# Fitting a nanobody to ribosomal protein bL21

How does a binder grip a surface where charged and greasy side chains lie close together? Burying hydrocarbon is favorable, but shielding a charge from water is costly unless a partner compensates. A site formed mostly by strands of bL21, a protein of the bacterial large ribosomal subunit, poses this problem.

Target: MSYAIIETGGKQYRVEVGRFYDVELLEAEPDSKLTIDKVLFANLDGDISIGQPIVDNASVEVTVLRHLKAKKVIVYKMRPKKKTRRKNGHRQPLSRIMVEAINLSGKAA

Starting nanobody: QVQLQESGGGLVQAGGSLRLSCAASGSVSSEYIMTWYRQAPGKQREWVATMGTEGETDYASSVEGRFTLSRDNAKNTVYLQMNSLKPEDTAVYYCNLIQRGVDYWGQGTQVTVSS

In silico complex, binder last:
């Protein structure tokens, strides 16, 4: 099984080729192909690369399918001076990506 | 290599249905991503729907609820069932297959929806 851990939008995601993932909103328009080069870890059929902090010569190719809002969450601030009235129904903006490839060039034989 | 052949396009009245087929031949693996795009004259290509390697699907908001993807693995064919067609669905529909990071494209099939 092949997978990678990527970083985008300050968050990290475990991704596999051919799967959808909802990540922090990307600036690219829907139907855009992007290359994500912040790869922290890669496992290509048992060939493991660990980033220090980033795996050199690794990338993940994705297509941005669409932008969406996450499910509604109620943001509570119970320990601050005010209760939950700040933003009822906050929905985090996200991008749905299709992971098309995980590349690791320079992989030692 | 992989070759793709779209079929099933044609002329249909608004509210009608068509089923598009994208048949893959050649060195087709069991793990591919299949995507439908469409392009109307004078417009940029638009993503329509994608099926991931495990059969998961997603749709553009403009077609969600009206279009449905399905797959016949024995024939290496993905279908796009298009219901409740509207004139704005008029376009050339292209299929795209990705396996092992390589894109393959069909020639396209014309869909025309008259009012």
């Amino acid at each position: 099984m092949s997978y990678a851990i990527i970083e985008t939008g300050g968050k990290q995601y475990r991704v596999e080729v051919g799967r959808f993932y909802d990540v922090e909103l990307l600036e690219a328009e829907p139907d855009s192909k992007l290359t994500i080069d912040k790869v922290l870890f890669a496992n290509l059929d048992g060939d493991i690369s660990i980033g220090q902090p980033i795996v050199d010569n690794a990338s993940v190719e994705v297509t941005v399918l669409r932008h969406l809002k996450a499910k509604k969450v109620i943001v509570y601030k119970m320990r601050p001076k005010k209760k939950t009235r700040r933003k009822n129904g906050h929905r985090q903006p996200l991008s749905r990506i299709m992971v098309e490839a995980i590349n690791l060039s320079g992989k030692a034989a | 290599q992989v070759q793709l052949q779209e079929s099933g396009g044609g002329l249909v009245q608004a509210g009608g249905s068509l089923r598009l087929s994208c048949a893959a031949s050649g060195s087709v693996s069991s793990e591919y991503i299949m995507t439908w795009y469409r392009q109307a004259p004078g417009k940029q290509r638009e993503w329509v729907a994608t099926m991931g390697t495990e059969g998961e699907t997603d749709y553009a908001s403009s077609v969600e609820g009206r279009f449905t993807l399905s797959r016949d693995n024995a024939k290496n064919t993905v279908y796009l069932q298009m219901n409740s067609l509207k004139p704005e669905d008029t376009a050339v529909y292209y299929c795209n297959l990705i396996q092992r990071g390589v894109d393959y494209w069909g020639q396209g099939t014309q869909v025309t929806v008259s009012s």

Nothing here comes from an assay: structures and binding effects alike are computed. Numbering runs sequentially along each chain rather than by an antibody scheme. Every mutation is in the binder, and each round is compared with the baseline, the best design so far.

## CDR1 and CDR2 against the strands

What is the verdict on Ile33→Val with Asp58→Asn: tighter, looser or the same binding? Looser, by prediction. Binder Ile33 packs against the target's Gly18, Met98 and Glu100, while binder Asp58 lies against target Phe20 and forms salt bridges with target Arg66 and Arg96. The variant has no reliable pose. Either the shorter side chain or the missing charge could be responsible.

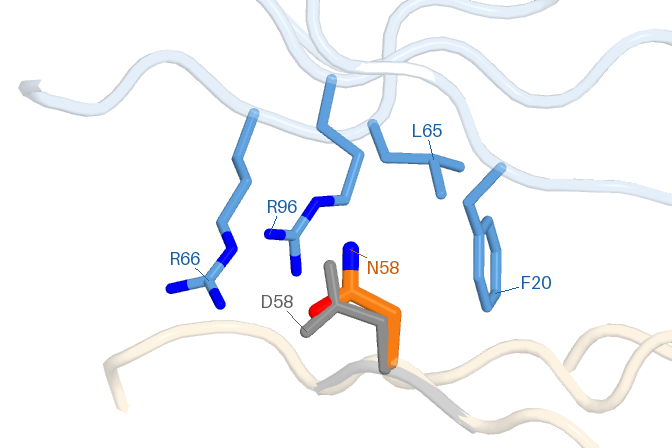
Asp58→Asn, overlaid on the baseline pose near target Phe20, Arg66 and Arg96, with the old side chain gray, the new one orange and target residues blue. These views use one predicted model apiece and draw its polar contacts as dashes; the text follows the consensus of the predictions, so the two can differ.

What would you expect from Glu56→Thr with Asp58→Pro? Expect much weaker binding. In the baseline, binder Glu56 pairs with the target's Arg19 and rests on its Phe20. The mutations remove two carboxylates that face arginines, and the variant cannot be placed with confidence. Their separate effects are unresolved.

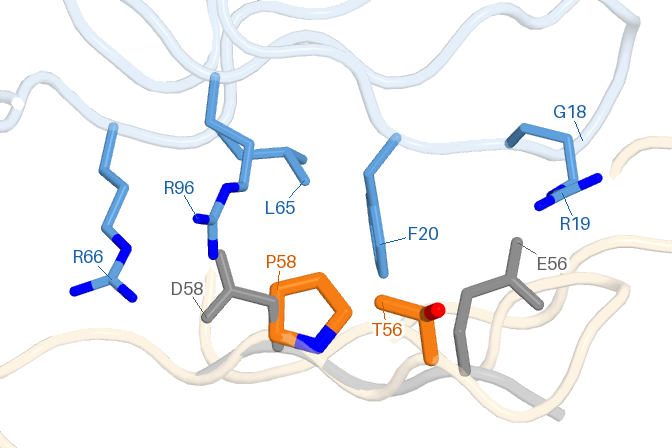
Glu56→Thr and Asp58→Pro, overlaid on the baseline pose near target Arg19, Phe20, Arg66 and Arg96.

## CDR3 beside the target's Lys33 and Glu100

Does Ile98→Val push affinity up or down? Up, the model predicts. Both side chains pack against the target's Glu100, so the contacts do not explain the gain. Valine keeps the branched shape with one carbon fewer and may fit more easily. Val98 joins the baseline.

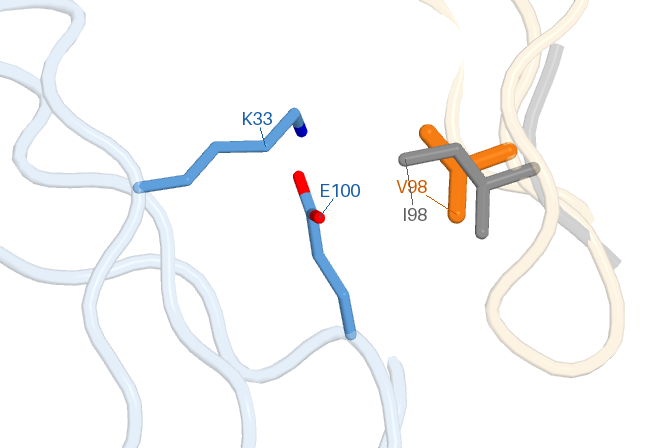
Ile98→Val with target Lys33 and Glu100.

Is the Asp103→Gln variant predicted to be the better binder? No, it is predicted to be far worse. Binder Asp103 forms a salt bridge with the target's Lys33, although it also sits near the like charge of target Glu100. With neutral glutamine, no dependable pose emerges. The salt bridge seems to be worth more than the repulsion costs.

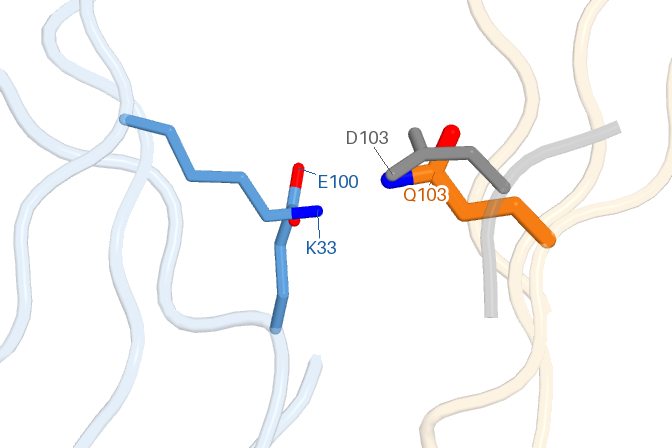
Asp103→Gln with target Lys33 and Glu100.

## Along CDR2 and across to CDR1

Say we engineer in Asp58→Gln: gain, loss or no real change? A large predicted loss, with the pose left uncertain. Glutamine can hydrogen bond, but it is longer than aspartate and has no charge to offer the target's Arg66 and Arg96. This lone mutation shows that position 58 matters in its own right.

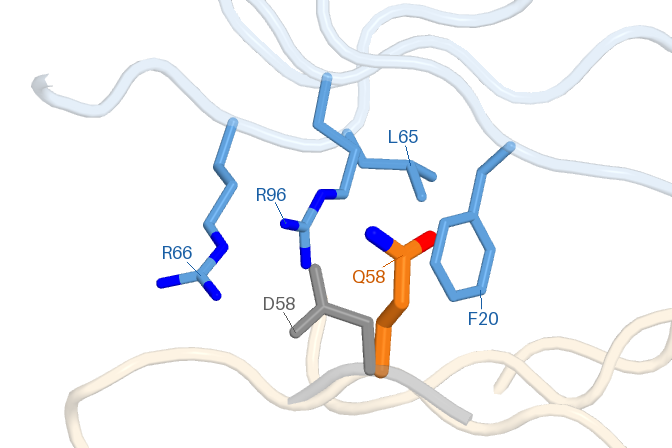
Asp58→Gln, overlaid on the baseline pose near target Phe20, Arg66 and Arg96.

Is binding tighter, looser or the same with Tyr59→Phe? About the same, as computed. Either ring only grazes the target's Arg66, so the hydroxyl probably contributes little. Binder Thr53 gains a hydrogen bond to the backbone of target Gly18, without evident benefit. The baseline keeps Tyr59.

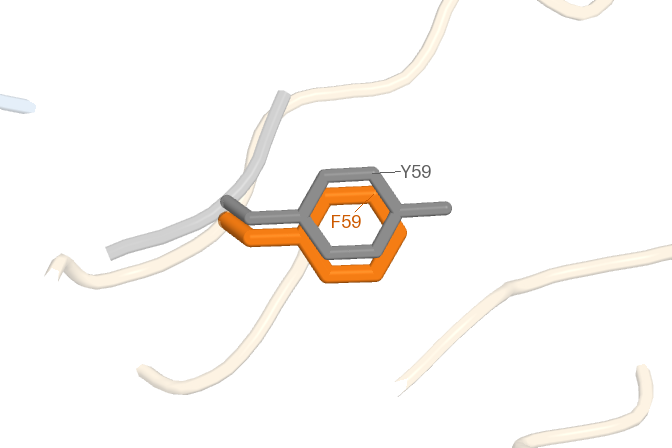
Tyr59→Phe, with no target residue close enough to be drawn.

What should we expect from Asp58→Pro alone? Expect far weaker binding, again without a trustworthy pose. Proline cannot form aspartate's salt bridges to the target's Arg66 and Arg96, and it also constrains the backbone. Every replacement tried here lacks the negative charge, which makes that the simplest shared explanation.

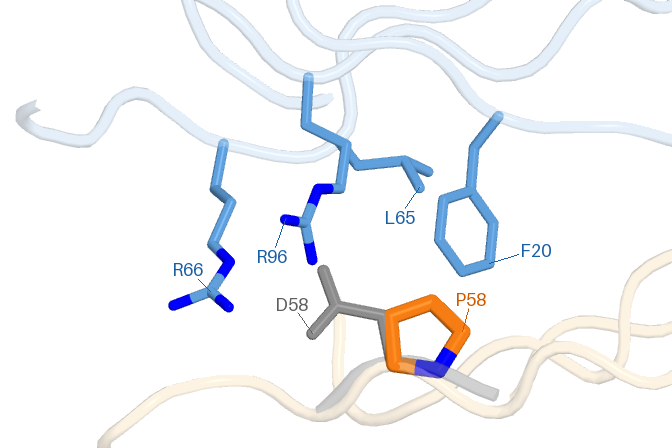
Asp58→Pro, overlaid on the baseline pose near target Phe20, Arg66 and Arg96.

Which way does Gly52→Ala move affinity? Up, in the prediction. Glycine merely brushes the target's Gly18 and Met98, whereas alanine packs against target Phe20. Binder Thr53 also gains a hydrogen bond to the backbone of target Gly18, while binder Glu56 loses its salt bridge to target Arg19. A methyl group against an aromatic ring plausibly outweighs that loss. Ala52 is carried forward.

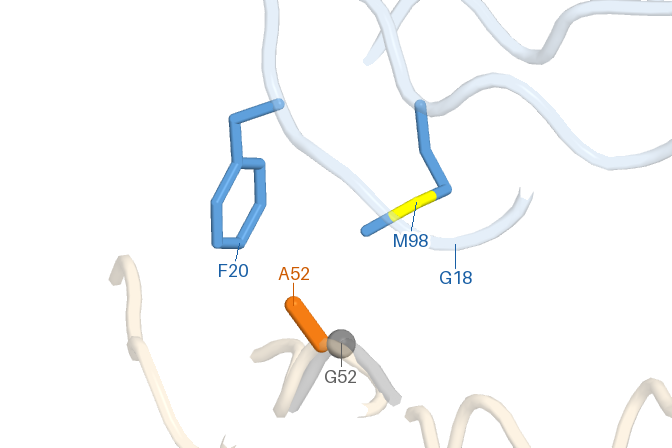
Gly52→Ala with target Gly18, Phe20 and Met98.

Does Glu31→Arg with Thr53→Ile give a better binder? Yes, it is predicted better. Binder Glu31 has no lasting contact, and arginine there just reaches the target's Val17. At binder position 53, isoleucine gives up threonine's side-chain hydrogen bond to target Gly18, keeps the backbone hydrogen bond and packing there, and adds packing on target Val17. That nonpolar contact may help, though this round cannot divide the credit. Both mutations enter the baseline.

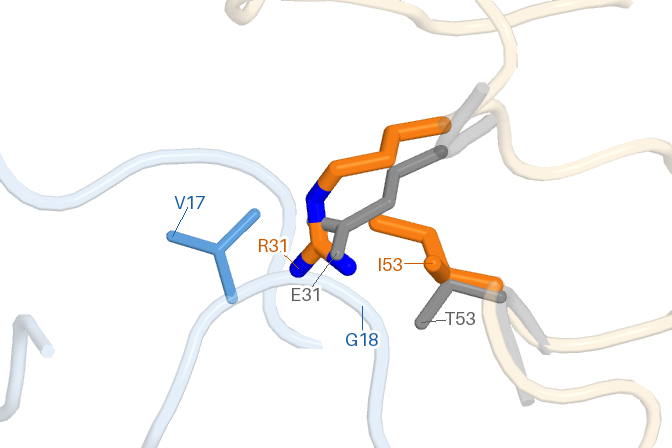
Glu31→Arg and Thr53→Ile with target Val17 and Gly18.

## The charged patch at CDR3

Suppose we introduce Val98→Asp with Asp103→Lys: does binding gain, lose or hold steady? It loses heavily in the model. Binder Asp98 puts a negative charge beside the target's Glu100, where valine packs in the baseline. Binder Lys103 bridges to that glutamate but now faces the like charge of target Lys33. Packing also disappears between binder Ile33, Tyr37 and Ile53 and target Glu100, Asp31 and Val17, respectively. The two repulsions may unsettle the wider interface.

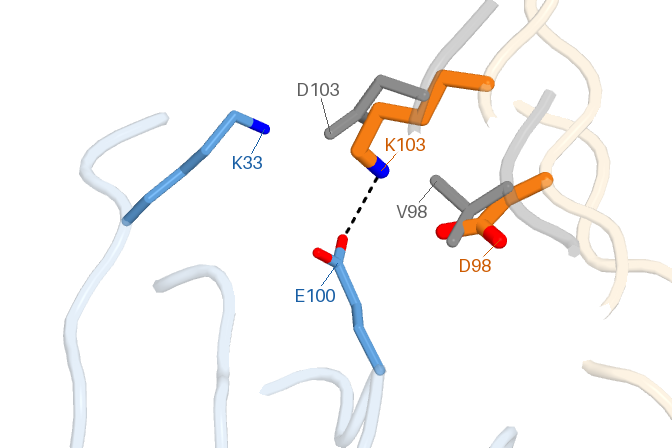
Val98→Asp and Asp103→Lys with target Lys33 and Glu100.

How do you judge Ile53→Ala with Asp103→Lys: tighter, looser or unchanged? Much looser, by prediction. Binder Ala53 keeps its contacts with the target's Gly18 but no longer packs on target Val17. Binder Lys103 again pairs with target Glu100, and presses against the positive target Lys33. A new hydrogen bond from binder Arg31 to the backbone of target Val17 does not rescue the variant. Either mutation could drive the decline.

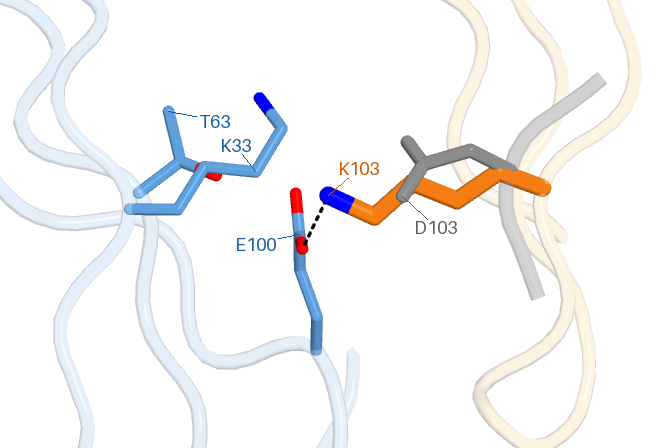
Asp103→Lys with target Lys33, Thr63 and Glu100.

## CDR2 at the target's Val17, Gly18 and Phe20

What do you expect if we apply Ile53→Ser? Expect much weaker binding. Serine retains the backbone hydrogen bond and packing with the target's Gly18 and even adds a hydrogen bond, but the packing on target Val17 is gone. Nonpolar contact appears to be worth more here than an extra polar one.

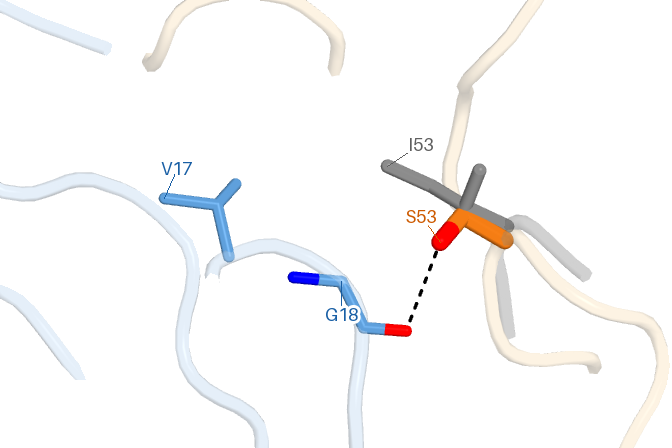
Ile53→Ser with target Val17 and Gly18.

Would you say Ala52→Gly with Arg100→Gly raises or lowers affinity? It lowers the predicted affinity sharply. Binder Gly52 gives up the packing on target Phe20 and only skims target Gly18 and Met98. Binder position 100 makes no consistent contact as either residue. The earlier gain from alanine points toward the missing methyl, but a more flexible CDR3 could also contribute.

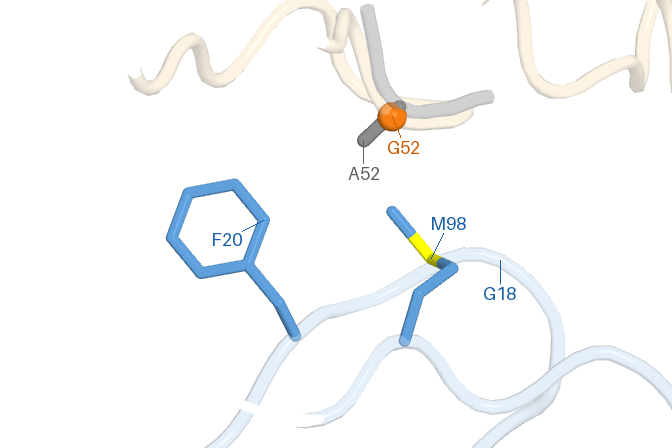
Ala52→Gly with target Gly18, Phe20 and Met98.

Is Ala52→Ser predicted to improve the binder? No, it is predicted worse. Serine still packs against the target's Phe20, so no lost contact explains the result. Its hydroxyl may pay a price for leaving water beside a ring that suits a plain methyl.

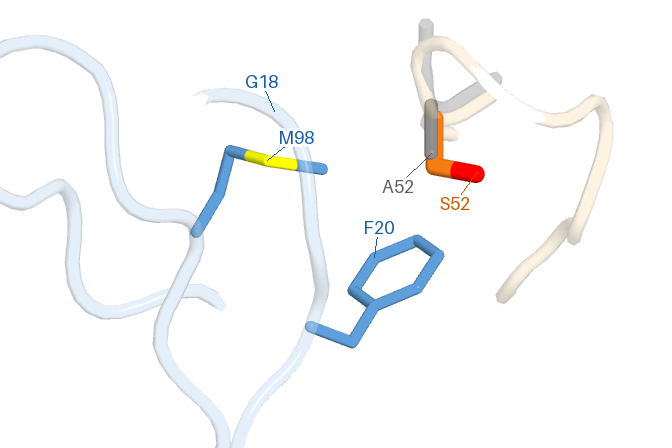
Ala52→Ser with target Gly18, Phe20 and Met98.

Say we make Ile53→Leu: gain, loss or little change? A large computed loss. Leucine preserves the contacts with the target's Gly18 but misses target Val17. It has the same atoms as isoleucine and branches one carbon farther out, so shape seems to matter as well as hydrophobicity.

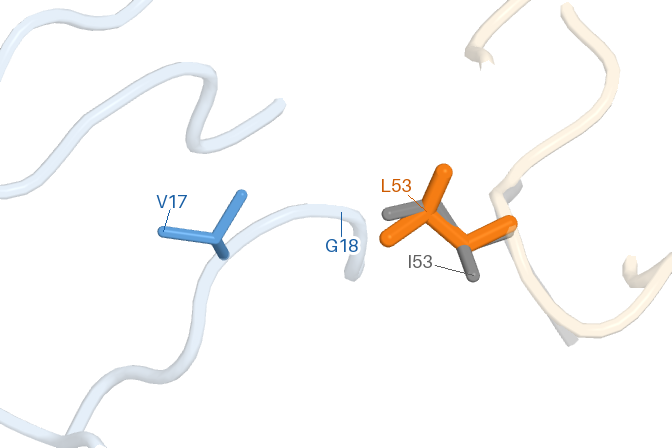
Ile53→Leu with target Val17 and Gly18.

What is your verdict on Ala52→His with Ile53→Gln: tighter, looser or the same? Far looser, the model predicts, and it finds no convincing pose. Histidine may crowd the spot where alanine meets the target's Phe20, and glutamine brings a polar amide to where isoleucine meets target Val17. Neither effect is isolated.

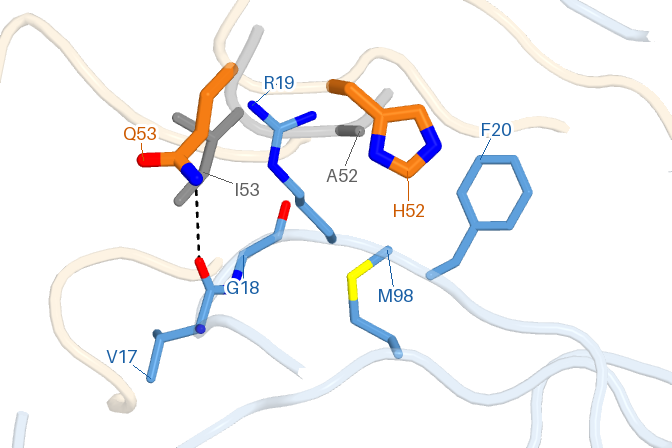
Ala52→His and Ile53→Gln with target Val17, Gly18, Arg19, Phe20 and Met98.

## The whole interface

The best design carries Glu31→Arg, Gly52→Ala, Thr53→Ile and Ile98→Val. It is predicted to bind far better than the start, and its interface is modelled with confidence.

Final nanobody: QVQLQESGGGLVQAGGSLRLSCAASGSVSSRYIMTWYRQAPGKQREWVATMAIEGETDYASSVEGRFTLSRDNAKNTVYLQMNSLKPEDTAVYYCNLVQRGVDYWGQGTQVTVSS

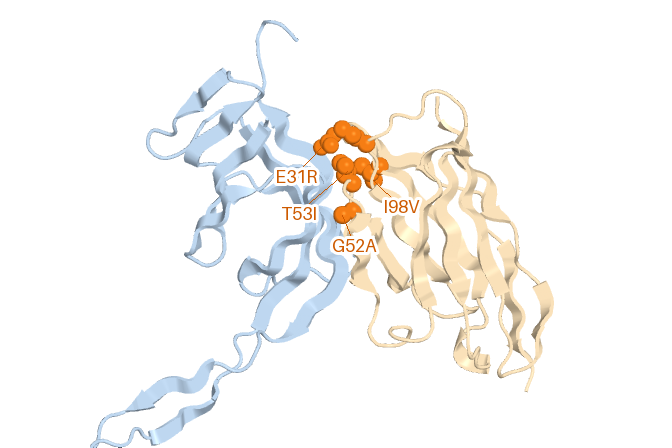
The final complex, with the target pale blue, the binder pale orange and the side chains that differ from the start as orange spheres.

What does this target want? The predictions favor two acidic anchors on the binder: Asp58 between the target's Arg66 and Arg96, and Asp103 facing its Lys33. They also favor closely fitted nonpolar side chains: small Ala52 against target Phe20, branched Ile53 against target Val17 with its backbone bonded to target Gly18, and Val98 against target Glu100.

Other contacts support these, though none is tested alone. Binder Ile33 packs on target Gly18, Met98 and Glu100, and binder Thr50 and Glu56 rest on target Phe20. In the framework, Tyr37 and Arg45 meet target Asp31, while Trp47 covers target Leu65 and Arg66.

The predictions argue against neutralizing either anchor, putting a polar group at binder position 52, or trading Ile53 for a side chain that misses target Val17. On the weaker evidence of paired mutations, they also disfavor bulk at binder position 52, an acid at 98 and a positive charge at 103.